Biochemist: The target is an FtsK gamma domain-containing protein from Candidatus Saccharibacteria: MVAQPVQLDGKGGVVMDLSEGGDDKFKDAVRVVVERRKASTSMLQTRLGIGYQRAARIIEEMEERGIIGPQNGSKPRDVLISSPEELDELLAES

The starting binder is an antibody Fv: VH: QVQLKQSDAELVKPGASVKISCKASGYTSNNNRMHWVKQKPEQGLDWIGYINLQNGETKYNEKFKDKVTLTADKSSSTASMHLNSLTSEDSAVYFCKRPGAFGDYWGQGTTLTVSS VL: DILMTQSHKFMSTSVGDRVSITCKASQDVSYKVAWYQQKPGRSPKVLIYSASDRATGVPDRFTGSGSGTDFTLTISNVQSEDLTDYFCQQHKNGRLTFGVGTKLELK

Co-folded model of the target and the binder:
């Protein structure tokens, strides 16, 4: 049987097994958002290989946790983590 | 690194008032909501409410709205919880907590003992 | 208020086992559930948020699943340090409610 492929850098997408204790899809999504300075469901679907509902839930959680700003009409949401280095510092906290 | 440091344990008489504080340091600009939670021995956790450290916005659990007043001092990054008209039912450990990007931050807890 | 019910106050297990702790919400909370571990005299520690996302630094033997009203925390390969209290929490509409907790004990 063919394992689901893992896609990296430039393509996005991670093989997922959500029932097995959380891969790092949320953390991966945050990194994509910070690196690309863009937070949208379609980008997360494409980059991470996830469905719309999962991408939408991730975006909502990012807003609740102060990672991105609220909806801004038709404009992109603000990205509130200023750099990949700041993200690395946040990921290093316990 | 974000840390939440709470004020020391309190021993007070029924009918008195008390103020419990929670100072945030190692700051982030993410979620500014400081939540307060009550825990009695062998009982679950009760959510009291939150205050937004940036703009002072509050939300209260209806159970606590006449017991508790939440305040914040933006300049010192300190949230405070004022409890009035204390009774033995108010004896508990009180926690402040704040959501982070990839988890939560909790204060160490403040034990309140109301004893006649 | 949204009630969070953990049906077992105590559960017995052995080191190396797999155990599942369940939590039921009285109404749909979508995926807005977290799981906490609390050791005696300590502050709660978040294990899982958004129903299935592991918090930073939490071992991968802790997994969360479910959505809507039924949620599960699973601990695979239980370690002696895992023999403590666990509870769920919902945050729908910015209001928190907690399960009463499940104490995991040595069989």
């Amino acid at each position: 049987m063919v394992a689901q492929p893992v896609q990296l850098d430039g393509k996005g997408g991670v093989v997922m097994d959500l029932s097995e204790g959380g891969d790092d899809k949320f953390k991966d999504a945050v990194r994509v958002v910070v690196e690309r300075r863009k937070a949208s469901t379609s980008m997360l679907q494409t980059r991470l290989g996830i469905g719309y509902q999962r991408a939408a839930r991730i975006i909502e959680e990012m807003e609740e946790r102060g990672i991105i700003g609220p909806q801004n009409g038709s404009k992109p949401r603000d990205v509130l983590i200023s750099s990949p280095e700041e993200l690395d510092e946040l990921l290093a906290e316990s | 690194q974000v840390q939440l440091k709470q004020s020391d344990a309190e021993l007070v008489k029924p009918g008195a008032s008390v103020k419990i504080s929670c100072k945030a340091s190692g700051y982030t600009s993410n979620n500014n909501r400081m939540h307060w939670v009550k825990q009695k021995p062998e009982q679950g956790l009760d959510w009291i409410g939150y205050i937004n450290l940036q703009n002072g916005e509050t939300k209260y659990n209806e159970k606590f709205k006449d017991k508790v007043t939440l305040t914040a001092d933006k300049s010192s990054s300190t949230a405070s919880m004022h409890l009035n008209s204390l009774t033995s039912e108010d004896s508990a450990v009180y926690f402040c907590k704040r959501p982070g990007a990839f988890g939560d931050y909790w204060g160490q807890g403040t034990t309140l003992t109301v004893s006649s | 208020d949204i009630l969070m019910t953990q049906s077992h106050k105590f559960m017995s297990t052995s080191v190396g086992d797999r155990v599942s702790i369940t939590c039921k919400a009285s109404q749909d909370v979508s995926y807005k559930v977290a799981w906490y571990q609390q050791k005696p005299g300590r502050s709660p520690k978040v294990l899982i948020y958004s129903a299935s996302d592991r918090a930073t630094g939490v071992p991968d033997r802790f997994t969360g699943s479910g959505s809507g009203t039924d949620f599960t925390l699973t601990i695979s390969n239980v370690q002696s340090e895992d023999l403590t209290d666990y509870f769920c929490q919902q945050h729908k509409n910015g209001r928190l409610t907690f399960g009463v907790g499940t104490k995991l004990e040595l069989k």

How does it sit?

Structural biologist: All structures and binding effects here are computed, not measured. Numbering runs sequentially along each chain; H: and L: mark the heavy and light chains, and target residues have no prefix.

The Fv meets a largely helical surface. In CDR-H3, H:F102 nestles among F26, K27, V30, L87, L90 and L91, while H:A101 touches I67. R65 hydrogen-bonds to the backbones of H:G100 and H:G103 and pairs with H:D104. On the light chain, L:Y49 lies against F26 and R65, and L:Y31, L:K32, L:S50 and L:H91 face the acidic stretch of E60, E61 and E64.

Biochemist: H:P99 in CDR-H3 only grazes R65. Would swapping the starting design for the H:P99L mutant improve our hit?

Structural biologist: Yes, a predicted improvement, and it becomes the parent. Leucine packs against E64 and R65, and H:N31 also settles against R65, although H:Q1 leaves E93 and L:H91 loses its hydrogen bond to E64. The longer side chain probably covers the aliphatic stems of these charged residues better.

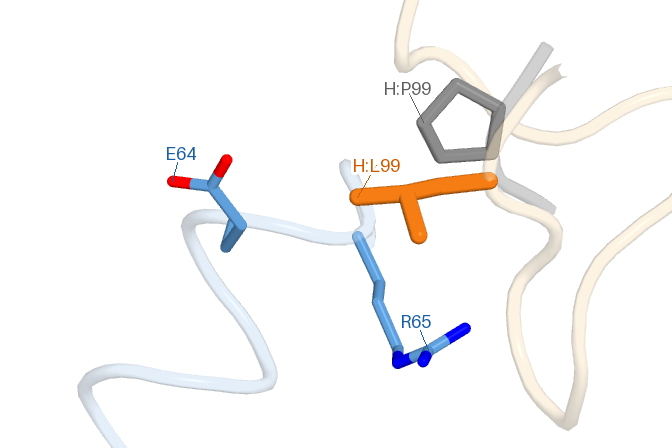
H:P99L beside E64 and R65, with the old side chain gray, the new one orange and target residues blue. In every panel, a dashed line is a polar contact in that particular model; the text counts only contacts that most of the models share.

Biochemist: Next come H:N30T, H:G100A, L:D53N and L:G94R together. H:N30 touches G66 and hydrogen-bonds to the L80 backbone, H:G100 binds R65, L:D53 meets F26 and pairs with target R54, and L:G94 has no stable partner. Does this tend to improve or spoil binding?

Structural biologist: It tends to improve it in the predictions, so the whole set joins the parent. L:R94 and the existing H:R33 both form salt bridges with E64. H:A100 keeps the backbone bond, while H:T30 and L:N53 make only glancing contact. Positive charge around E64 plausibly helps, but no change can be credited alone.

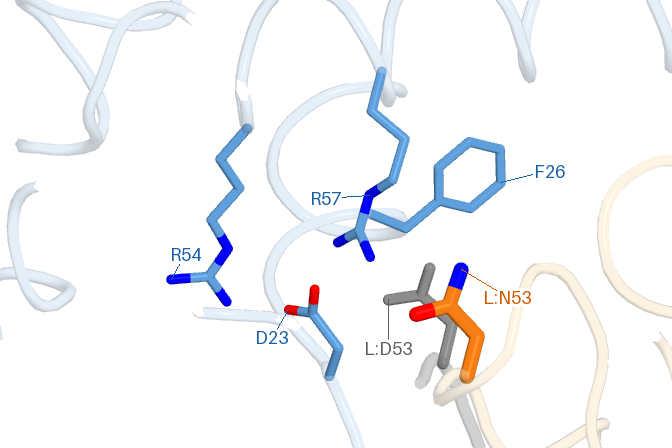
L:D53N with target residues D23, F26, R54 and R57.

Biochemist: L:S50 in CDR-L2 hydrogen-bonds to E61. Would ordering L:S50T give me a better binder?

Structural biologist: No, a computationally equivalent one, so the parent stays. Threonine packs against E61 instead, and L:K32 gains a salt bridge to that glutamate, perhaps offsetting the lost bond.

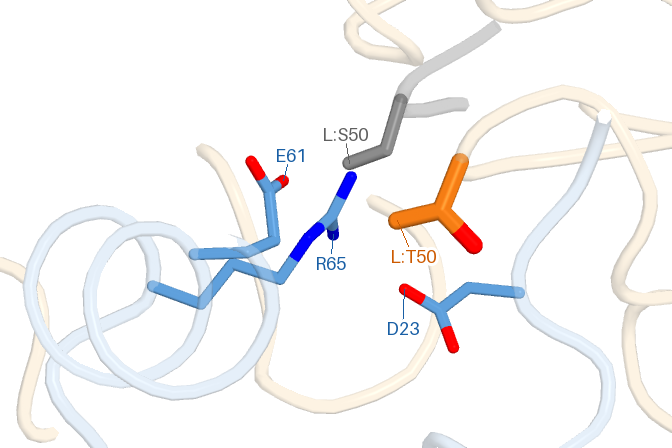
L:S50T with D23, E61 and R65.

Biochemist: H:Y105, at the end of CDR-H3, hydrogen-bonds to E93. In short, what is the expected effect of H:Y105D?

Structural biologist: Essentially no effect is expected. Aspartate finds no lasting partner and H:L99 slips off E64, while L:T56 bonds to the L91 backbone. The bond to E93, near the target chain's end, seems dispensable.

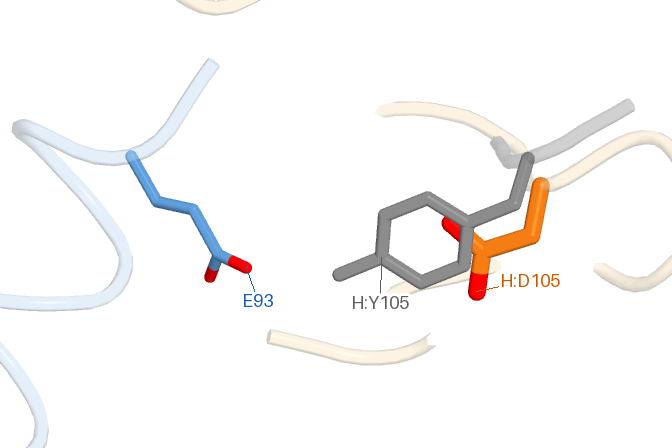
H:Y105D near E93.

Biochemist: Does H:Y105N, at that same E93 contact, compromise binding relative to the parent?

Structural biologist: No, it is predicted to match it. Asparagine makes no consistent contact, and the Fv shifts: H:R33 trades E64 for E63, L:K32 pairs with E61, and H:Y27 bonds to E89. Neighbouring glutamates apparently offer substitute partners.

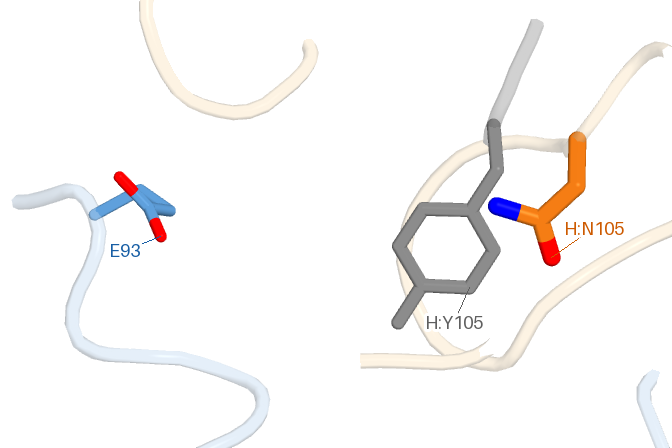
H:Y105N near E93.

Biochemist: H:R33 in CDR-H1 binds both the carboxylate and the backbone of E64. What's the likely effect of H:R33K?

Structural biologist: Likely no real change in computed binding. Lysine doesn't hold E64, and the L:R94 salt bridge goes too, but L:H91 regains its hydrogen bond there. This particular arrangement of salt bridges appears replaceable.

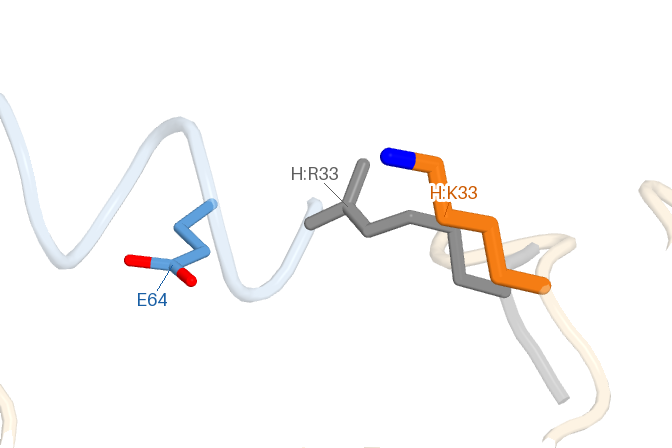
H:R33K beside E64.

Biochemist: Back at the tyrosine bonded to E93, would swapping the parent for H:Y105K improve our hit?

Structural biologist: No, the models call it a lateral move. Despite its complementary charge, lysine doesn't engage E93. The Fv shifts again, with H:R33 turning to E63 and L:Y49 leaving F26. Acidic, neutral and basic replacements fare alike, suggesting this position contributes little.

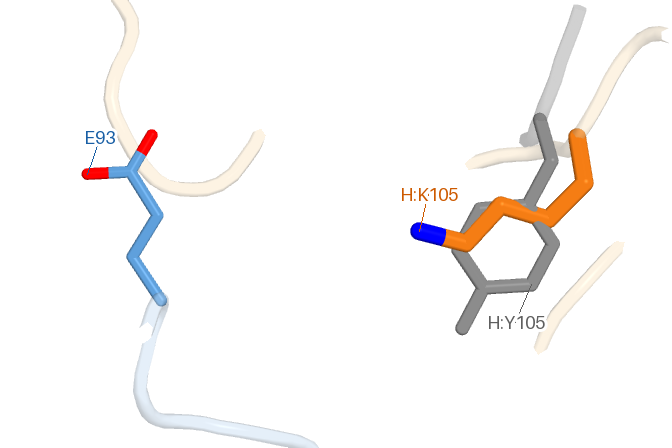
H:Y105K near E93.

Biochemist: Now take H:F102L, H:Y105Q, L:Y31K and L:T56S. H:F102 fills the pocket around F26 and L91, H:Y105 bonds to E93, L:Y31 rests on L18, R57 and E61, and L:T56 brushes L91 and E93. Do they tend to improve or spoil binding?

Structural biologist: They are predicted to spoil it badly, and we keep the parent. No reliable placement emerges, so new contacts can't be read. Losing the phenyl ring from its pocket is a reasonable suspect, but the changes aren't separated.

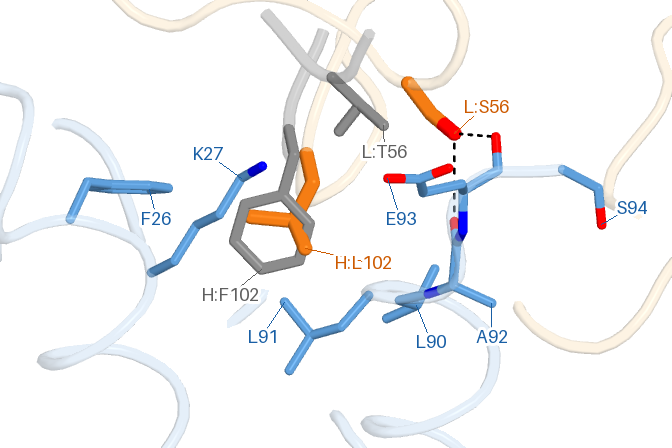
H:F102L and L:T56S with F26, K27 and the target's L90 to S94 stretch.

Biochemist: Another mutant combines H:E57D, H:A100R, H:A101V and L:L96W. H:A100 binds R65 through its backbone, H:A101 touches I67, and the other positions have no regular target contact. Would ordering it give me a better binder?

Structural biologist: No, a far worse one by prediction. H:R100 keeps the backbone bond, while H:D57 and L:W96 remain out of contact. H:V101 touches I67 and now L90, which H:F102 loses. Extra bulk may crowd the loop's fit, though the contacts don't identify a culprit.

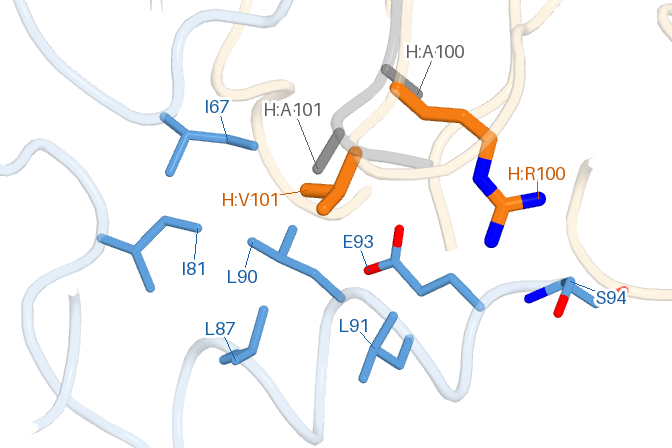
H:A101V and H:A100R with I67, L87, L90, L91 and neighbouring target residues.

Biochemist: H:Y27 in CDR-H1 hydrogen-bonds to E86 and lies against it and L90. What effect is expected from H:Y27K?

Structural biologist: No appreciable effect is expected. Lysine only skims E89 and E93, yet the design holds its level, so the tyrosine's contacts are probably peripheral.

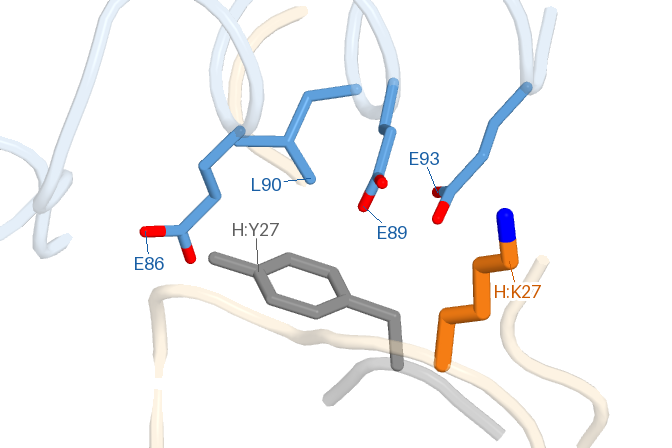
H:Y27K with E86, E89, L90 and E93.

Biochemist: Consider H:N31K, L:Y31W, L:K32H and L:Y49M. H:N31 bonds to the E64 backbone and touches R65, L:Y31 meets L18, R57 and E61, L:K32 pairs with E60, and L:Y49 covers F26 and R65. Does this set compromise binding?

Structural biologist: Yes, severely in the models, so it is dropped. The Fv moves: H:K31 reaches L80, L:W31 meets G22 and R57, and L:H32 bonds to E60 and E61. L:M49 scarcely reaches R65, and both arginine salt bridges to E64 disappear. Weaker coverage of F26, E64 and R65 may outweigh the new bonds, but blame can't be assigned individually.

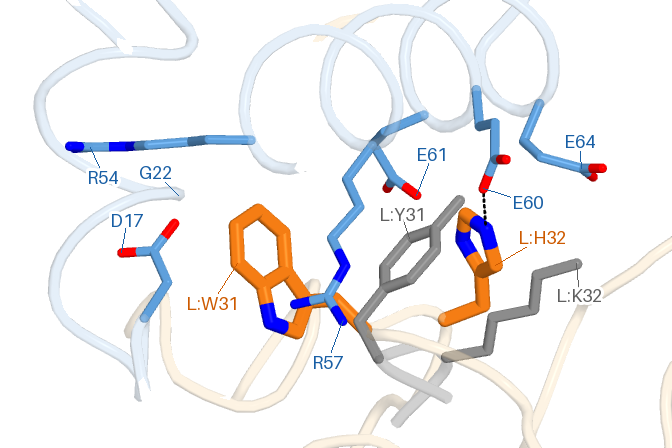
L:Y31W and L:K32H with G22, R57, E60, E61 and E64.

Biochemist: H:T30 sits just at the edge of R65 and G66. What's the likely effect of H:T30V?

Structural biologist: Likely no real difference in predicted binding. The similarly shaped valine packs on G66, suggesting the hydroxyl matters little here. The parent stands.

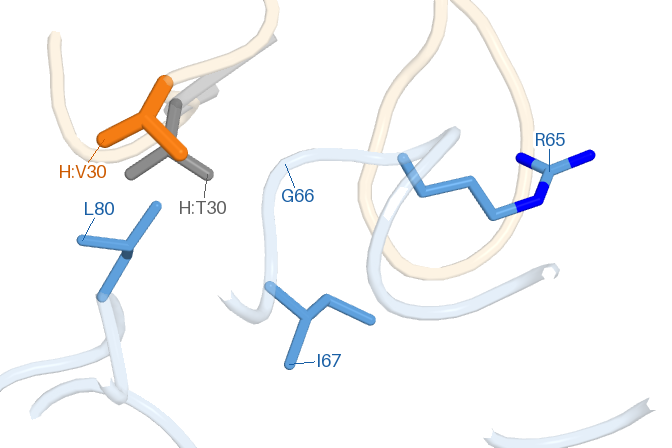
H:T30V with R65, G66, I67 and L80.

Biochemist: L:H91 in CDR-L3 rests against E64. Would swapping the parent for L:H91S improve our hit?

Structural biologist: Yes, a computed improvement, and this is the new parent. Serine has no persistent target contact, but L:R94 now packs against E64 as well as pairing with it. Removing the ring may give the arginine and glutamate room to fit together.

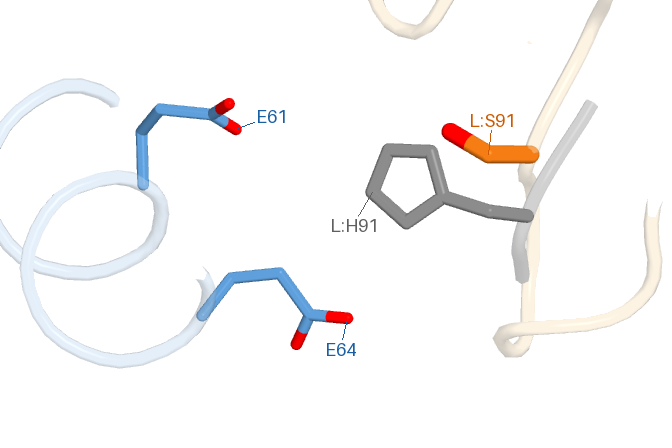
L:H91S near E61 and E64.

Biochemist: H:G103 hydrogen-bonds to R65 through its backbone. Does H:G103W tend to improve or spoil binding?

Structural biologist: It tends to spoil modelled binding, by a wide margin. Tryptophan lies against E93 and S94, the Fv shifts, and L:Y49 leaves F26. H:A101 bonds to R65 in place of H:W103. The loop may need glycine's small size or backbone freedom.

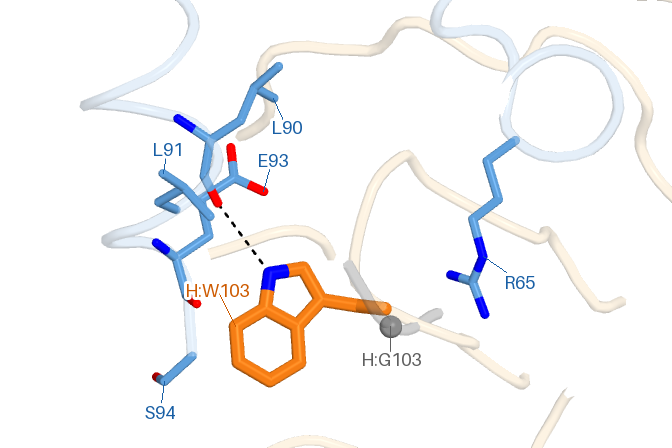
H:G103W with R65, L90, L91, E93 and S94.

Biochemist: L:Y31 in CDR-L1 now touches R57 and hydrogen-bonds to E60. Would ordering L:Y31W alone give me a better binder?

Structural biologist: No, an equivalent one is predicted. Tryptophan packs on R57 and E60 without the hydrogen bond, so either aromatic seems to serve. This change alone probably doesn't explain the earlier combined mutant's loss.

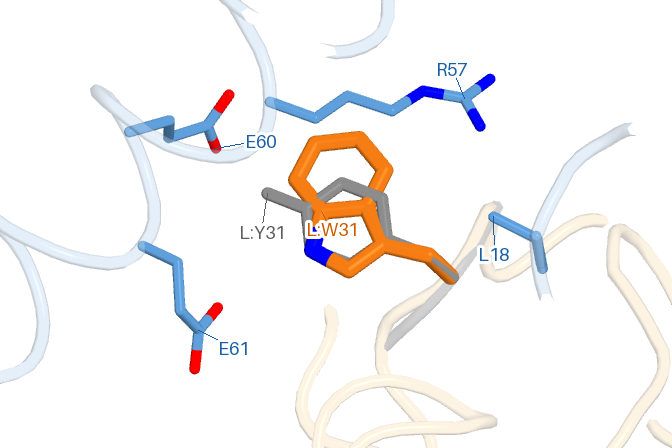
L:Y31W with L18, R57, E60 and E61, with the old binder overlaid on the new pose.

Biochemist: Returning to the glycine whose backbone binds R65, what is the expected effect of H:G103L?

Structural biologist: It is expected to diminish binding greatly. Leucine keeps that bond and touches S94, and H:A101 also binds R65, so lost contacts don't explain it. As with tryptophan, a bulky side chain probably strains or crowds the loop.

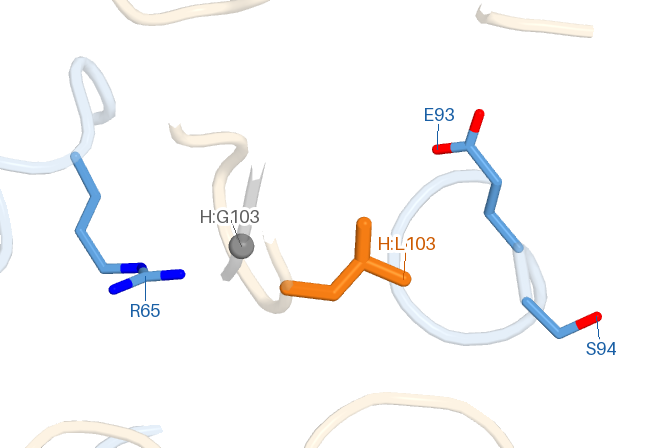
H:G103L with R65, E93 and S94.

Biochemist: H:F102 sits among F26, K27, V30, L87, L90 and L91. Does H:F102Y compromise binding?

Structural biologist: Yes, the prediction is plainly worse. Tyrosine retains F26, K27, V30 and L91 but loses L87 and L90. A hydroxyl is costly to bury without a partner, and probably keeps the ring from seating fully in this greasy pocket.

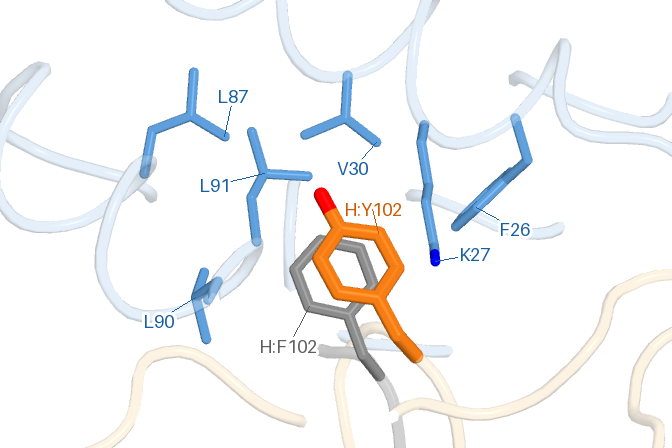
H:F102Y with F26, K27, V30, L87, L90 and L91.

Biochemist: L:K32 in CDR-L1 forms a salt bridge with E60. What's the likely effect of L:K32T?

Structural biologist: Likely no real change in modelled binding, and the parent stays. The shorter threonine loses touch with the target. Surface salt bridges often yield little because water competes for both charges, which may apply here.

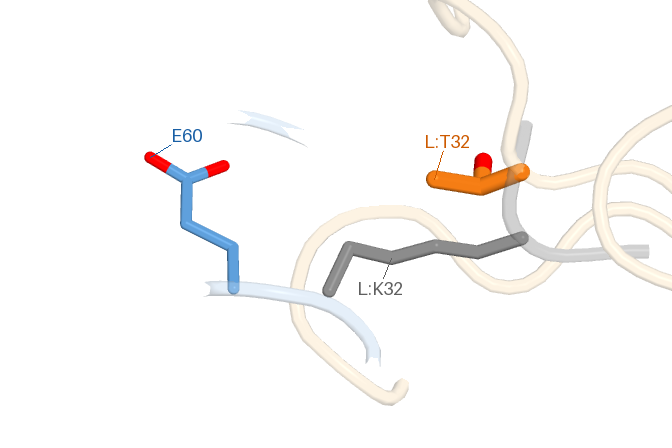
L:K32T near E60.

Biochemist: Which design comes out best overall?

Structural biologist: The one carrying H:N30T, H:P99L, H:G100A, L:D53N, L:H91S and L:G94R. It is predicted to be far better than the start, with a confidently modelled interface.

Its sequence is: VH: QVQLKQSDAELVKPGASVKISCKASGYTSTNNRMHWVKQKPEQGLDWIGYINLQNGETKYNEKFKDKVTLTADKSSSTASMHLNSLTSEDSAVYFCKRLAAFGDYWGQGTTLTVSS VL: DILMTQSHKFMSTSVGDRVSITCKASQDVSYKVAWYQQKPGRSPKVLIYSASNRATGVPDRFTGSGSGTDFTLTISNVQSEDLTDYFCQQSKNRRLTFGVGTKLELK

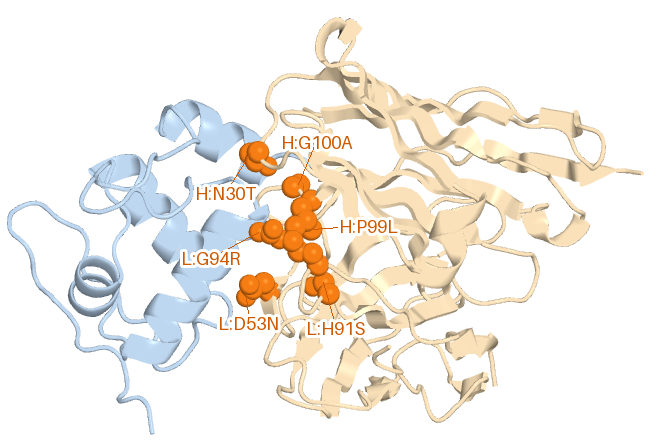
The final complex, with the target pale blue, the binder pale orange and side chains differing from the start as orange spheres.

Biochemist: So what does this target want from a binder?

Structural biologist: The predictions favor a snug CDR-H3: phenylalanine at H:102 in the pocket of F26, V30, L87, L90 and L91, glycine at H:103, and leucine at H:99 against E64 and R65. They favor backbone hydrogen bonds to R65, with L:Y49 lying over it and F26, although that tyrosine is never changed alone. Near E64 they favor a small residue at L:91, apparently making room for L:R94.

The rim is more forgiving. H:Y27, H:T30, H:R33, H:Y105, L:Y31, L:K32 and L:S50 each accept the single changes tried, and simply offering a lysine to nearby glutamates brings no predicted gain. The models argue against a hydroxyl on the H:102 ring, bulk at H:103 and, less certainly, enlarging H:100 and H:101 together.